The binder covers a largely helical surface of an ArsR family transcriptional regulator from Pseudomonas, where stretches near the two ends of the chain meet a segment from its middle. The surface mixes aliphatic and aromatic side chains with charged ones.

Target sequence: MLPLTALANSDRLRLLYLLSQGERNGSDLESMLGIQQPTLSQHLTVLRREELVKTRREGRQVFNRISTPAALAVIQTLYDQFCAGEAP

The starting design is a helical minibinder of 86 residues: MPLSEREQDEMLRFGERVARAGDDEELERLGYSEKSRRRLRRARRALLEALAEVSVRRRVEEYGYSEAEARRRTRESNERPDRELA

Structure prediction before any mutation:
């Protein structure tokens, strides 16, 4: 039986690929991906619960990042294997 | 690790294609070939399975769960949250 994951949601996958490039606050995530509140906050809550995203506070801003090198490596490896467009 | 601006864009566009691969009919409507759709579905599945393993591993290593319990908790977490959080 195939595992079900919090990542089956398309918006959550988009978030992971964006966050793989560096920390982002919520405003950046909203504008770059077109995901509005409260939906964005809900997705991030799921990703934090799955231990794939961590947060830190800086003043009034909350920055989100990929939680571990293992998660980052998975995201990058799949990009590298299927890289740059649709060519094999 | 710093990616160039072009590489960042390419990675984001790849992520969008992988995300869309959950809807094979949409990909077909957008003109993707059967070969491309099959490749993207395979990439999406591999991604989801690998990331689920990361979640399981963190539960074992950081919370001390047995392998079986970590897998159960990861599965349950993925199956409930959208309804409860919507």
């Amino acid at each position: 039986m195939l595992p079900l994951t919090a990542l089956a949601n398309s918006d959550r996958l988009r978030l992971l690929y964006l966050l793989s490039q560096g920390e982002r606050n919520g405003s950046d995530l909203e504008s770059m991906l077109g995901i509005q509140q409260p939906t964005l906050s809900q997705h991030l809550t799921v990703l934090r619960r799955e231990e794939l995203v961590k947060t830190r506070r800086e003043g009034r801003q909350v920055f989100n990042r990929i939680s571990t090198p293992a998660a980052l490596a998975v995201i990058q490896t799949l990009y590298d294997q299927f890289c740059a467009g649709e060519a094999p | 690790m710093p990616l160039s601006e072009r590489e960042q864009d390419e990675m984001l566009r790849f992520g969008e294609r992988v995300a869309r691969a959950g809807d094979d009919e949409e990909l077909e409507r957008l003109g993707y070939s059967e070969k491309s759709r099959r490749r993207l579905r395979r990439a999406r599945r591999a991604l989801l399975e690998a990331l689920a393993e990361v979640s399981v591993r963190r539960r074992v290593e950081e919370y001390g769960y047995s392998e079986a319990e970590a897998r159960r908790r990861t599965r349950e977490s993925n199956e409930r949250p959208d309804r409860e959080l919507a």

All structures here are modelled, and every effect on binding is a judgment drawn from a structure prediction model's assessment of the interface, with nothing measured. Each mutant is built from and compared with the reference, the best design so far. Substitutions are always in the binder.

## Mutant 1: positions 54 and 78

Changing valine 54 to isoleucine and asparagine 78 to phenylalanine is computed to be favorable. In helix 3, Ile54 keeps the valine's contacts with target Ala70 and Ala71 but lets go of Leu52. In helix 4, Asn78 lay against target Leu4 and Ala6, whereas Phe78 nestles among Leu7, Val46, Glu50 and Leu52 and forms a backbone hydrogen bond with Arg12. An aromatic ring plausibly suits this mostly nonpolar site better than a small amide, although the two substitutions cannot be credited separately. Both enter the reference.

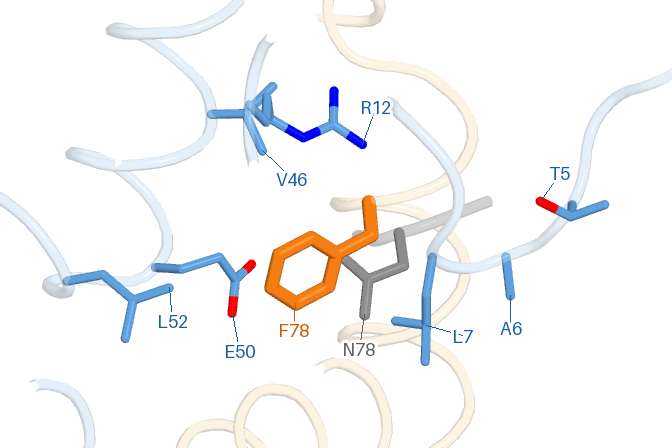
Asparagine 78 to phenylalanine near target Leu7, Val46, Glu50 and Leu52, with the old side chain gray, the new one orange and target residues blue. Only one of the repeated predictions is pictured each time, with dashes for its possible hydrogen bonds; the text follows the consensus of the predictions, so the two can differ.

## Mutant 2: positions 14 and 75

With phenylalanine 14 to methionine and arginine 75 to valine, the binder is less likely to bind, by the model. Phe14, in helix 1, sits among target Tyr17, Leu78, Tyr79, Phe82 and Cys83, of which methionine reaches only Tyr79 and Cys83. Val75 picks up target Leu2 and Pro3, where the arginine had no lasting partner. Losing the ring from an aromatic pocket probably outweighs that gain, and the reference stands.

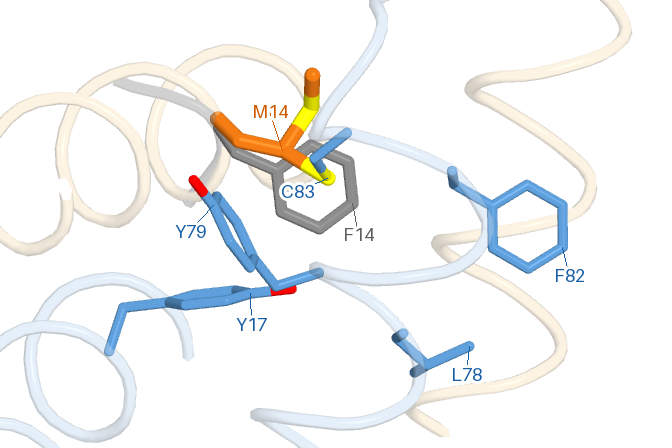
Phenylalanine 14 to methionine among target Tyr17, Leu78, Tyr79, Phe82 and Cys83.

## Mutant 3: positions 44 and 81

The pairing of arginine 44 to phenylalanine with proline 81 to lysine is expected to hurt badly. In the reference, Arg44 of helix 3 leans on target Leu13, and the loop residue Pro81 rests on target Val46. The model cannot place the mutant reliably, so its contacts offer no explanation. Replacing a rigid proline with a flexible, charged residue could loosen the loop, but either change may be responsible. Neither is kept.

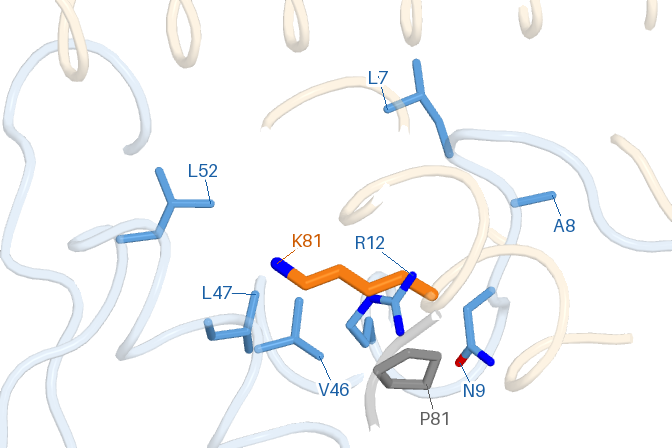
Proline 81 to lysine, laid onto the reference pose near target Arg12 and Val46.

## Mutant 4: positions 14, 58 and 80

Together, phenylalanine 14 to leucine, arginine 58 to tyrosine and arginine 80 to methionine are computed to be strongly unfavorable. Again no dependable binding pose emerges. The mutant gives up both the ring at 14 and the charge with which Arg58, in helix 3, forms a salt bridge to target Glu51. Those seem likelier causes than the loss of Arg80, which only grazes target Arg49. The reference is unchanged.

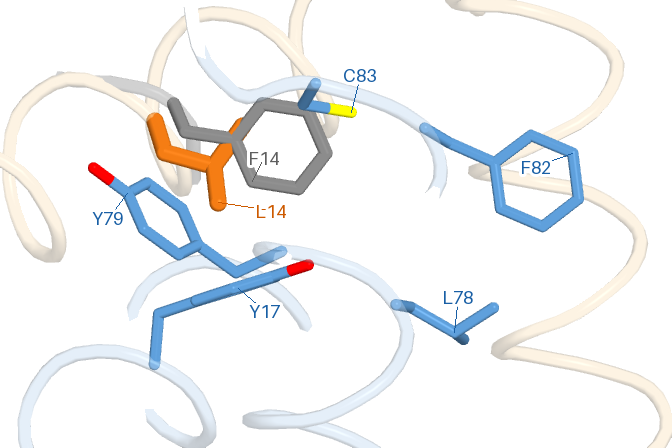
Phenylalanine 14 to leucine beside target Tyr17, Leu78, Tyr79 and Phe82.

## Mutant 5: positions 12, 39 and 79

The model rates a mutant carrying leucine 12 to alanine, arginine 39 to glutamate and glutamate 79 to aspartate as less likely to bind. Leu12 covered target Leu18 and Gln21, while the short alanine merely brushes Arg14. Arg39 lay against target Phe82 and hydrogen-bonded to its backbone carbonyl, a bond that a charged glutamate cannot donate. Glu39 finds no stable partner, Asp79 only skims target Pro3, and the whole binder shifts. The losses at 12 and 39 may explain the setback, and the mutant is dropped.

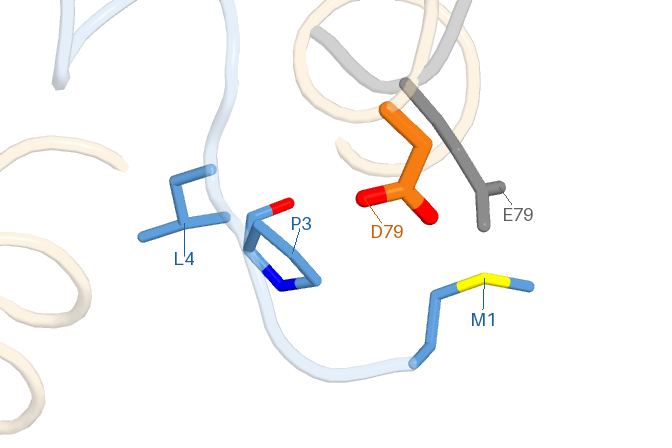
Glutamate 79 to aspartate near target Met1, Pro3 and Leu4, with the old binder laid onto the new pose.

## Mutant 6: position 46

On its own, alanine 46 to leucine is expected to help. The alanine, in helix 3, scarcely reached target Leu78, but leucine settles against both Leu78 and Phe82. Binder Arg42 also comes to touch target Phe82, and binder Arg75 meets target Pro3. Here the gain belongs to one substitution, most likely because the longer hydrophobic side chain fills vacant space over a nonpolar patch. Leu46 joins the reference.

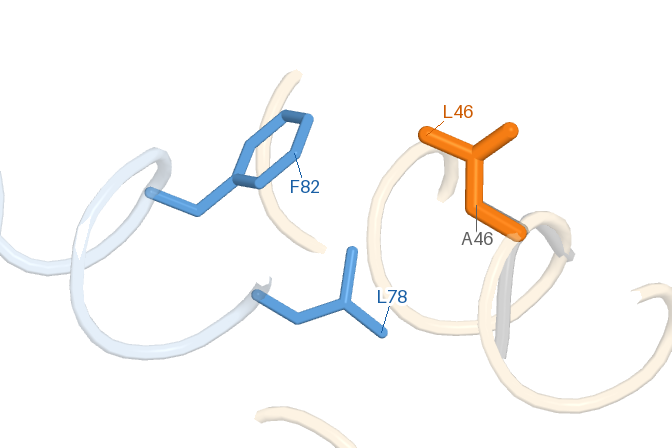
Alanine 46 to leucine beside target Leu78 and Phe82.

## Mutant 7: positions 13, 14 and 77

Combining arginine 13 to glutamate, phenylalanine 14 to isoleucine and serine 77 to lysine makes binding much less likely, by the model. The mutant's placement is too uncertain to read. Arg13 had no persistent target contact, but Phe14 occupied the aromatic pocket and Ser77, in helix 4, hydrogen-bonded to target Arg49 and Glu50. Isoleucine may fit the pocket poorly, and lysine may be too long to reproduce the serine's bonds. None of these is retained.

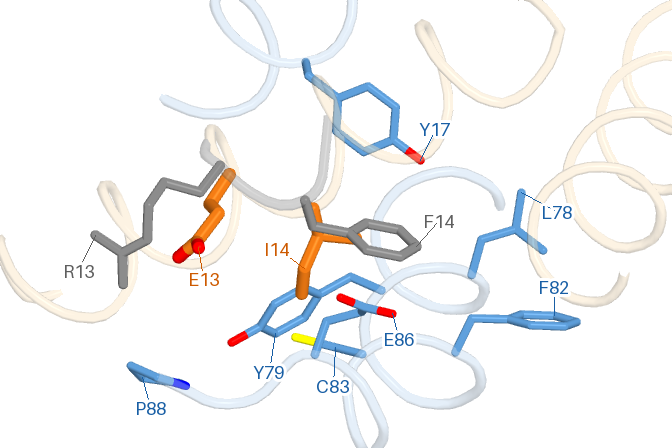
Phenylalanine 14 to isoleucine and arginine 13 to glutamate, laid onto the reference pose near target Tyr17, Tyr79 and Phe82.

## Mutant 8: positions 10, 42 and 71

Substituting glutamate 10 to lysine, arginine 42 to lysine and arginine 71 to valine is computed to be about neutral. Lys10 still lies along target Tyr79 but lacks the glutamate's hydrogen bond to it. Lys42 touches target Phe82 as arginine did, and Val71 firms up a marginal contact with target Leu2. These positions may be tolerant, or small gains and losses may cancel. The reference stays.

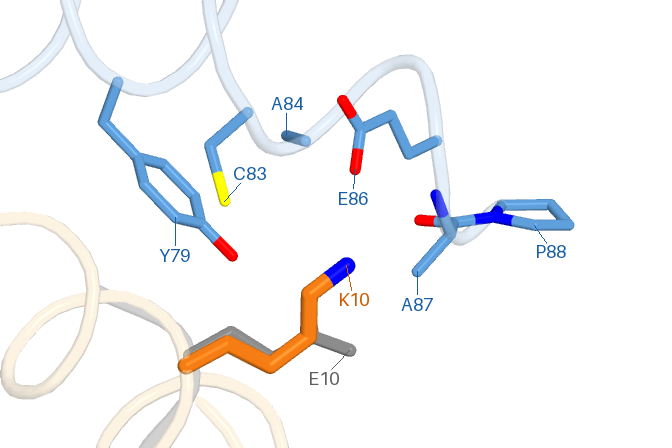
Glutamate 10 to lysine next to target Tyr79.

## Mutant 9: positions 14 and 47

A strongly unfavorable result is computed for phenylalanine 14 to tyrosine with leucine 47 to phenylalanine. Tyr14 keeps most of the pocket contacts and hydrogen-bonds to the backbone of target Leu78. In helix 3, Phe47 retains the leucine's partners, target Leu13, Tyr17 and Leu78, and adds Leu16, Val74 and Ile75. The contacts alone do not explain the drop. Enlarging two residues that share target neighbors may crowd the interface, and burying a hydroxyl can be costly. Both are rejected.

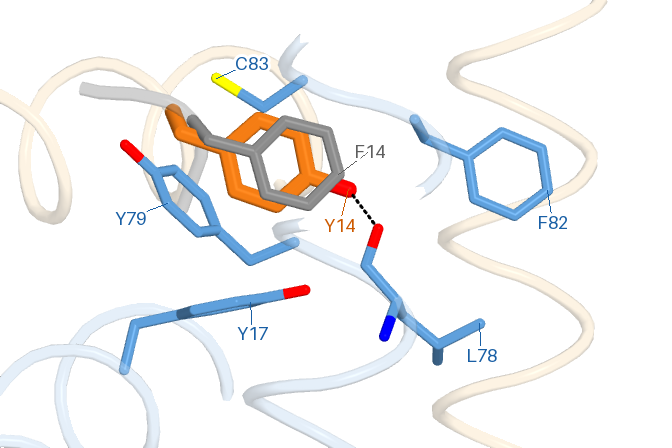
Phenylalanine 14 to tyrosine among target Tyr17, Leu78, Tyr79, Phe82 and Cys83.

## Mutant 10: positions 16, 43 and 54

The set of glutamate 16 to leucine, alanine 43 to aspartate and isoleucine 54 to arginine is expected to hurt severely. The model finds no convincing way to seat this mutant. Judging from the reference, Leu16 removes a salt bridge to target Arg14, Asp43 puts a charge where alanine touched target Phe82, and Arg54 puts another against target Ala70 and Ala71. Any of these mismatches could matter, and none is carried forward.

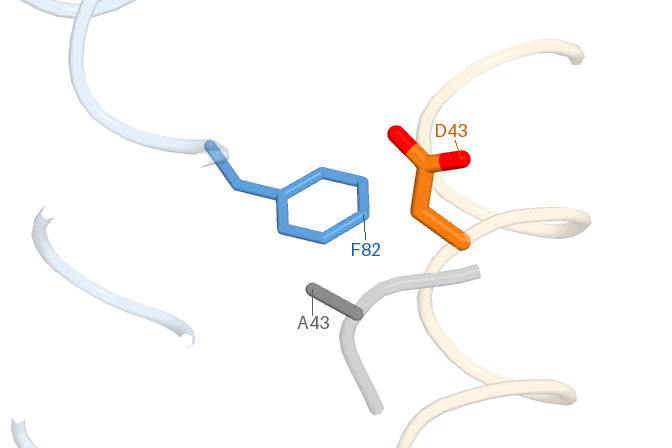
Alanine 43 to aspartate, laid onto the reference pose beside target Phe82.

## Mutant 11: positions 3, 6 and 48

With leucine 3 to arginine, arginine 6 to glutamate and leucine 48 to valine, the design is more likely to bind, by the model. Leu3, in the opening loop, hardly met target Gln76, whereas Arg3 reaches Tyr79 and forms a salt bridge with Asp80. Position 6 has no regular target contact before or after. Val48 preserves the leucine's contacts with target Leu4, Leu7, Ala8 and Leu13. The new charge pair is the most visible explanation, though it is not tested alone. All three substitutions pass into the reference.

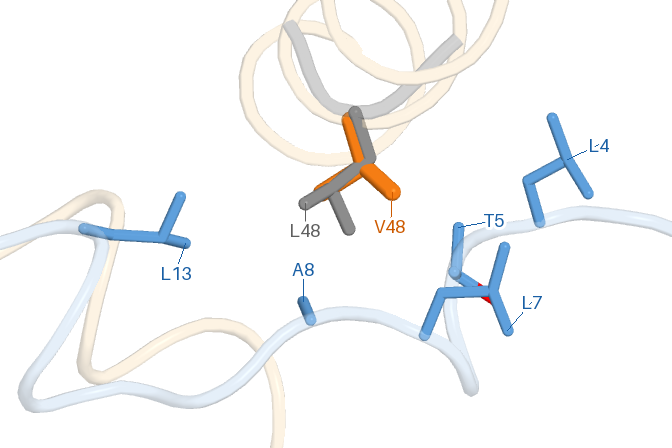
Leucine 48 to valine near target Leu4, Leu7, Ala8 and Leu13.

## Mutant 12: position 50

Changing alanine 50 to tryptophan is expected to make little difference. Despite its size, the indole in helix 3 touches only target Val74, just as the alanine did. Elsewhere, binder Arg44 gains a hydrogen bond to target Ser10. The position seems to have room for bulk but little extra surface to bury, so the reference keeps alanine.

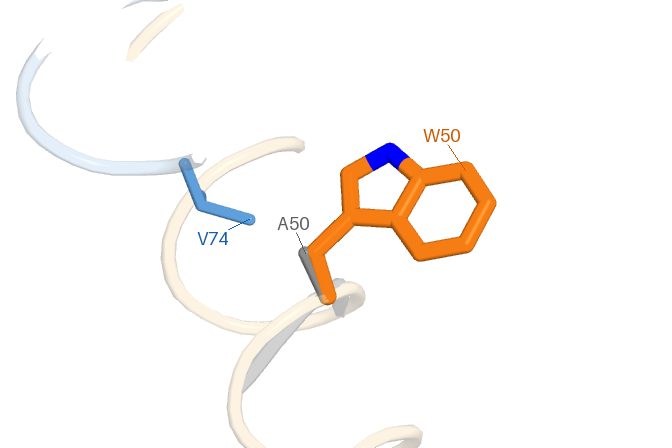
Alanine 50 to tryptophan beside target Val74.

## Mutant 13: positions 7, 46 and 77

The combination of glutamate 7 to methionine, leucine 46 to arginine and serine 77 to glutamate is computed to be unfavorable. Met7 makes fuller contact with target Tyr79 than glutamate did. Arg46 still reaches target Leu78 and Phe82, but brings a charge to that nonpolar patch. Glu77 trades the serine's hydrogen bonds for a salt bridge with target Arg49, while sitting close to the like-charged Glu50. The poorly placed charges may outweigh the new contacts, and the mutant is set aside.

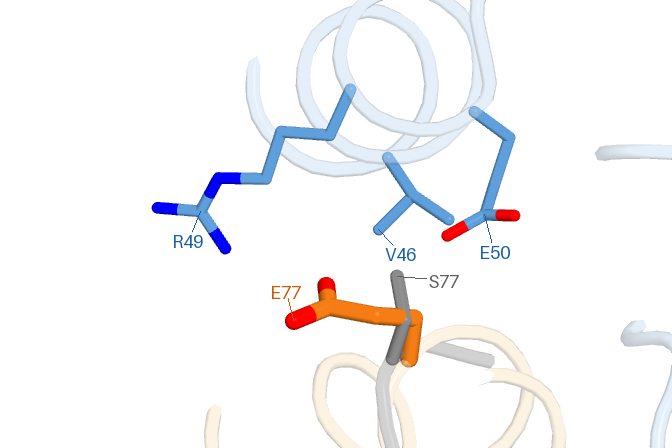
Serine 77 to glutamate near target Val46, Arg49 and Glu50.

## Mutant 14: positions 14, 51 and 62

Binding becomes far less likely, by the model, with phenylalanine 14 to threonine, leucine 51 to phenylalanine and glutamate 62 to methionine. Thr14 retains only target Tyr79 from the pocket. Phe51 extends the leucine's contact with target Ala71 to Leu16, Val74 and Ile75, and Met62 removes a negative charge near target Glu51. However, binder Arg3 loses its salt bridge to target Asp80. The apparent gains probably cannot make up for that and an underfilled pocket, so the reference holds.

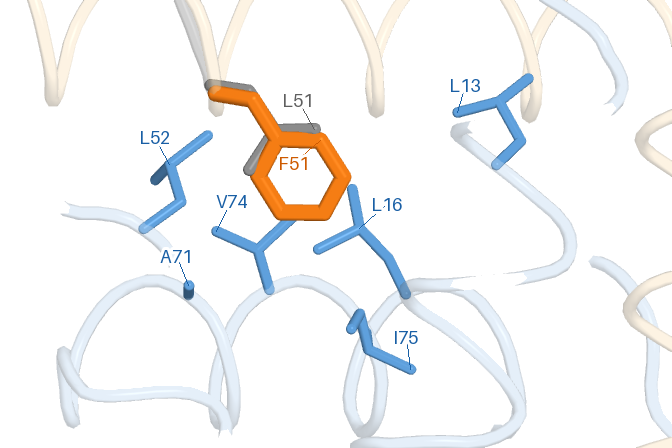
Leucine 51 to phenylalanine near target Leu16, Ala71, Val74 and Ile75.

## Mutant 15: positions 45, 48 and 56

Making the substitutions arginine 45 to glutamate, valine 48 to alanine and valine 56 to isoleucine is expected to help. All lie in helix 3. Glu45 meets target Thr5 and Ile56 meets target Leu4, where their predecessors had no consistent contact. Ala48 keeps target Ala8 and adds Thr5, giving up Leu4, Leu7 and Leu13. Binder Ser36 and Arg44 gain hydrogen bonds to target Glu86 and Ser10, respectively. A smaller residue at 48 may let the start of the target chain settle differently along the helix, but the credit cannot be divided. This mutant becomes the reference.

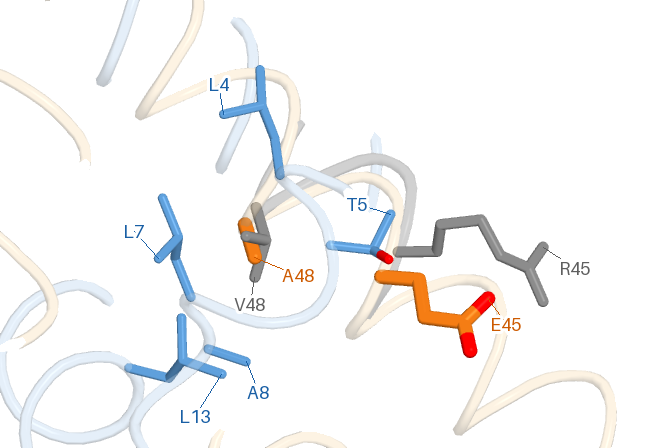
Valine 48 to alanine and arginine 45 to glutamate near target Leu4, Thr5 and Ala8.

## Mutant 16: positions 16, 42 and 44

The model computes glutamate 16 to glutamine, arginine 42 to isoleucine and arginine 44 to isoleucine to be highly unfavorable. Gln16 loses the salt bridge to target Arg14 and touches Met32 instead. Ile42 maintains contact with target Phe82. Ile44 stays against target Leu13, but loses Ala8 and the hydrogen bond to Ser10. Binder Met11 also parts from target Tyr17. The missing polar interactions are a plausible cause, and the substitutions are discarded.

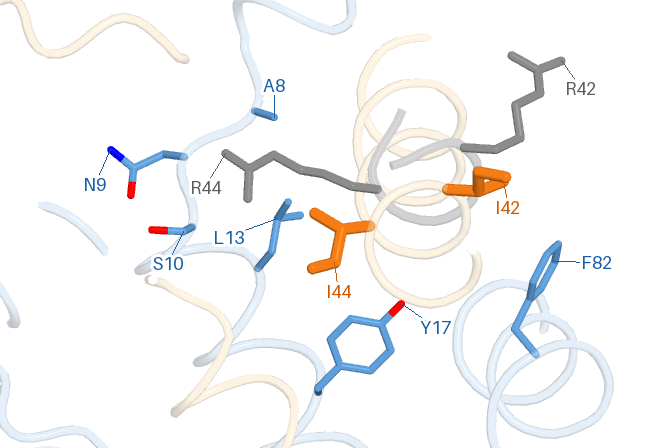
Arginine 44 to isoleucine and arginine 42 to isoleucine near target Ala8, Ser10, Leu13 and Phe82.

## What the predictions favor

The best design is mutant 15, which also inherits substitutions from mutants 1, 6 and 11. It is predicted to be much more likely to bind than the starting design, and its interface is modelled with confidence.

Final sequence: MPRSEEEQDEMLRFGERVARAGDDEELERLGYSEKSRRRLRRARELLAEALAEISIRRRVEEYGYSEAEARRRTRESFERPDRELA

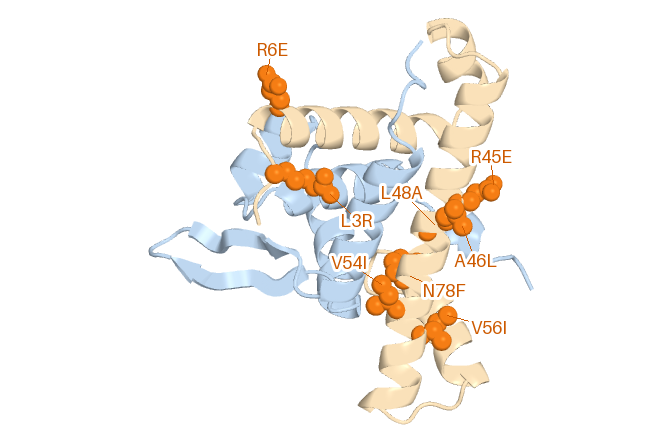
The final complex, with the target pale blue, the binder pale orange and side chains that differ from the start as orange spheres.

The predictions favor a hydrophobic core over target Tyr17, Leu78, Tyr79 and Phe82, supplied by binder Met11, Phe14, Leu46 and Leu47. Leucine at 46 has the most direct support. Every mutant replacing Phe14 fares worse, though each has other changes too. Further along, the favored design places Phe78 against target Leu7 and Val46, Ile54 against Ala70 and Ala71, Ile56 against Leu4, and a small residue at 48.

Around these, the model prefers complementary polar groups: binder Arg3 for target Asp80, Glu16 for Arg14, Arg58 for Glu51, Arg44 for Ser10, and a compact Ser77 for Arg49 and Glu50. With most of this evidence coming from combined substitutions, the predictions tentatively advise against removing these pairings, putting charges at the nonpolar positions 43, 46 and 54, or adding aromatic bulk at 47, 50 or 51 in the expectation that size alone will improve binding.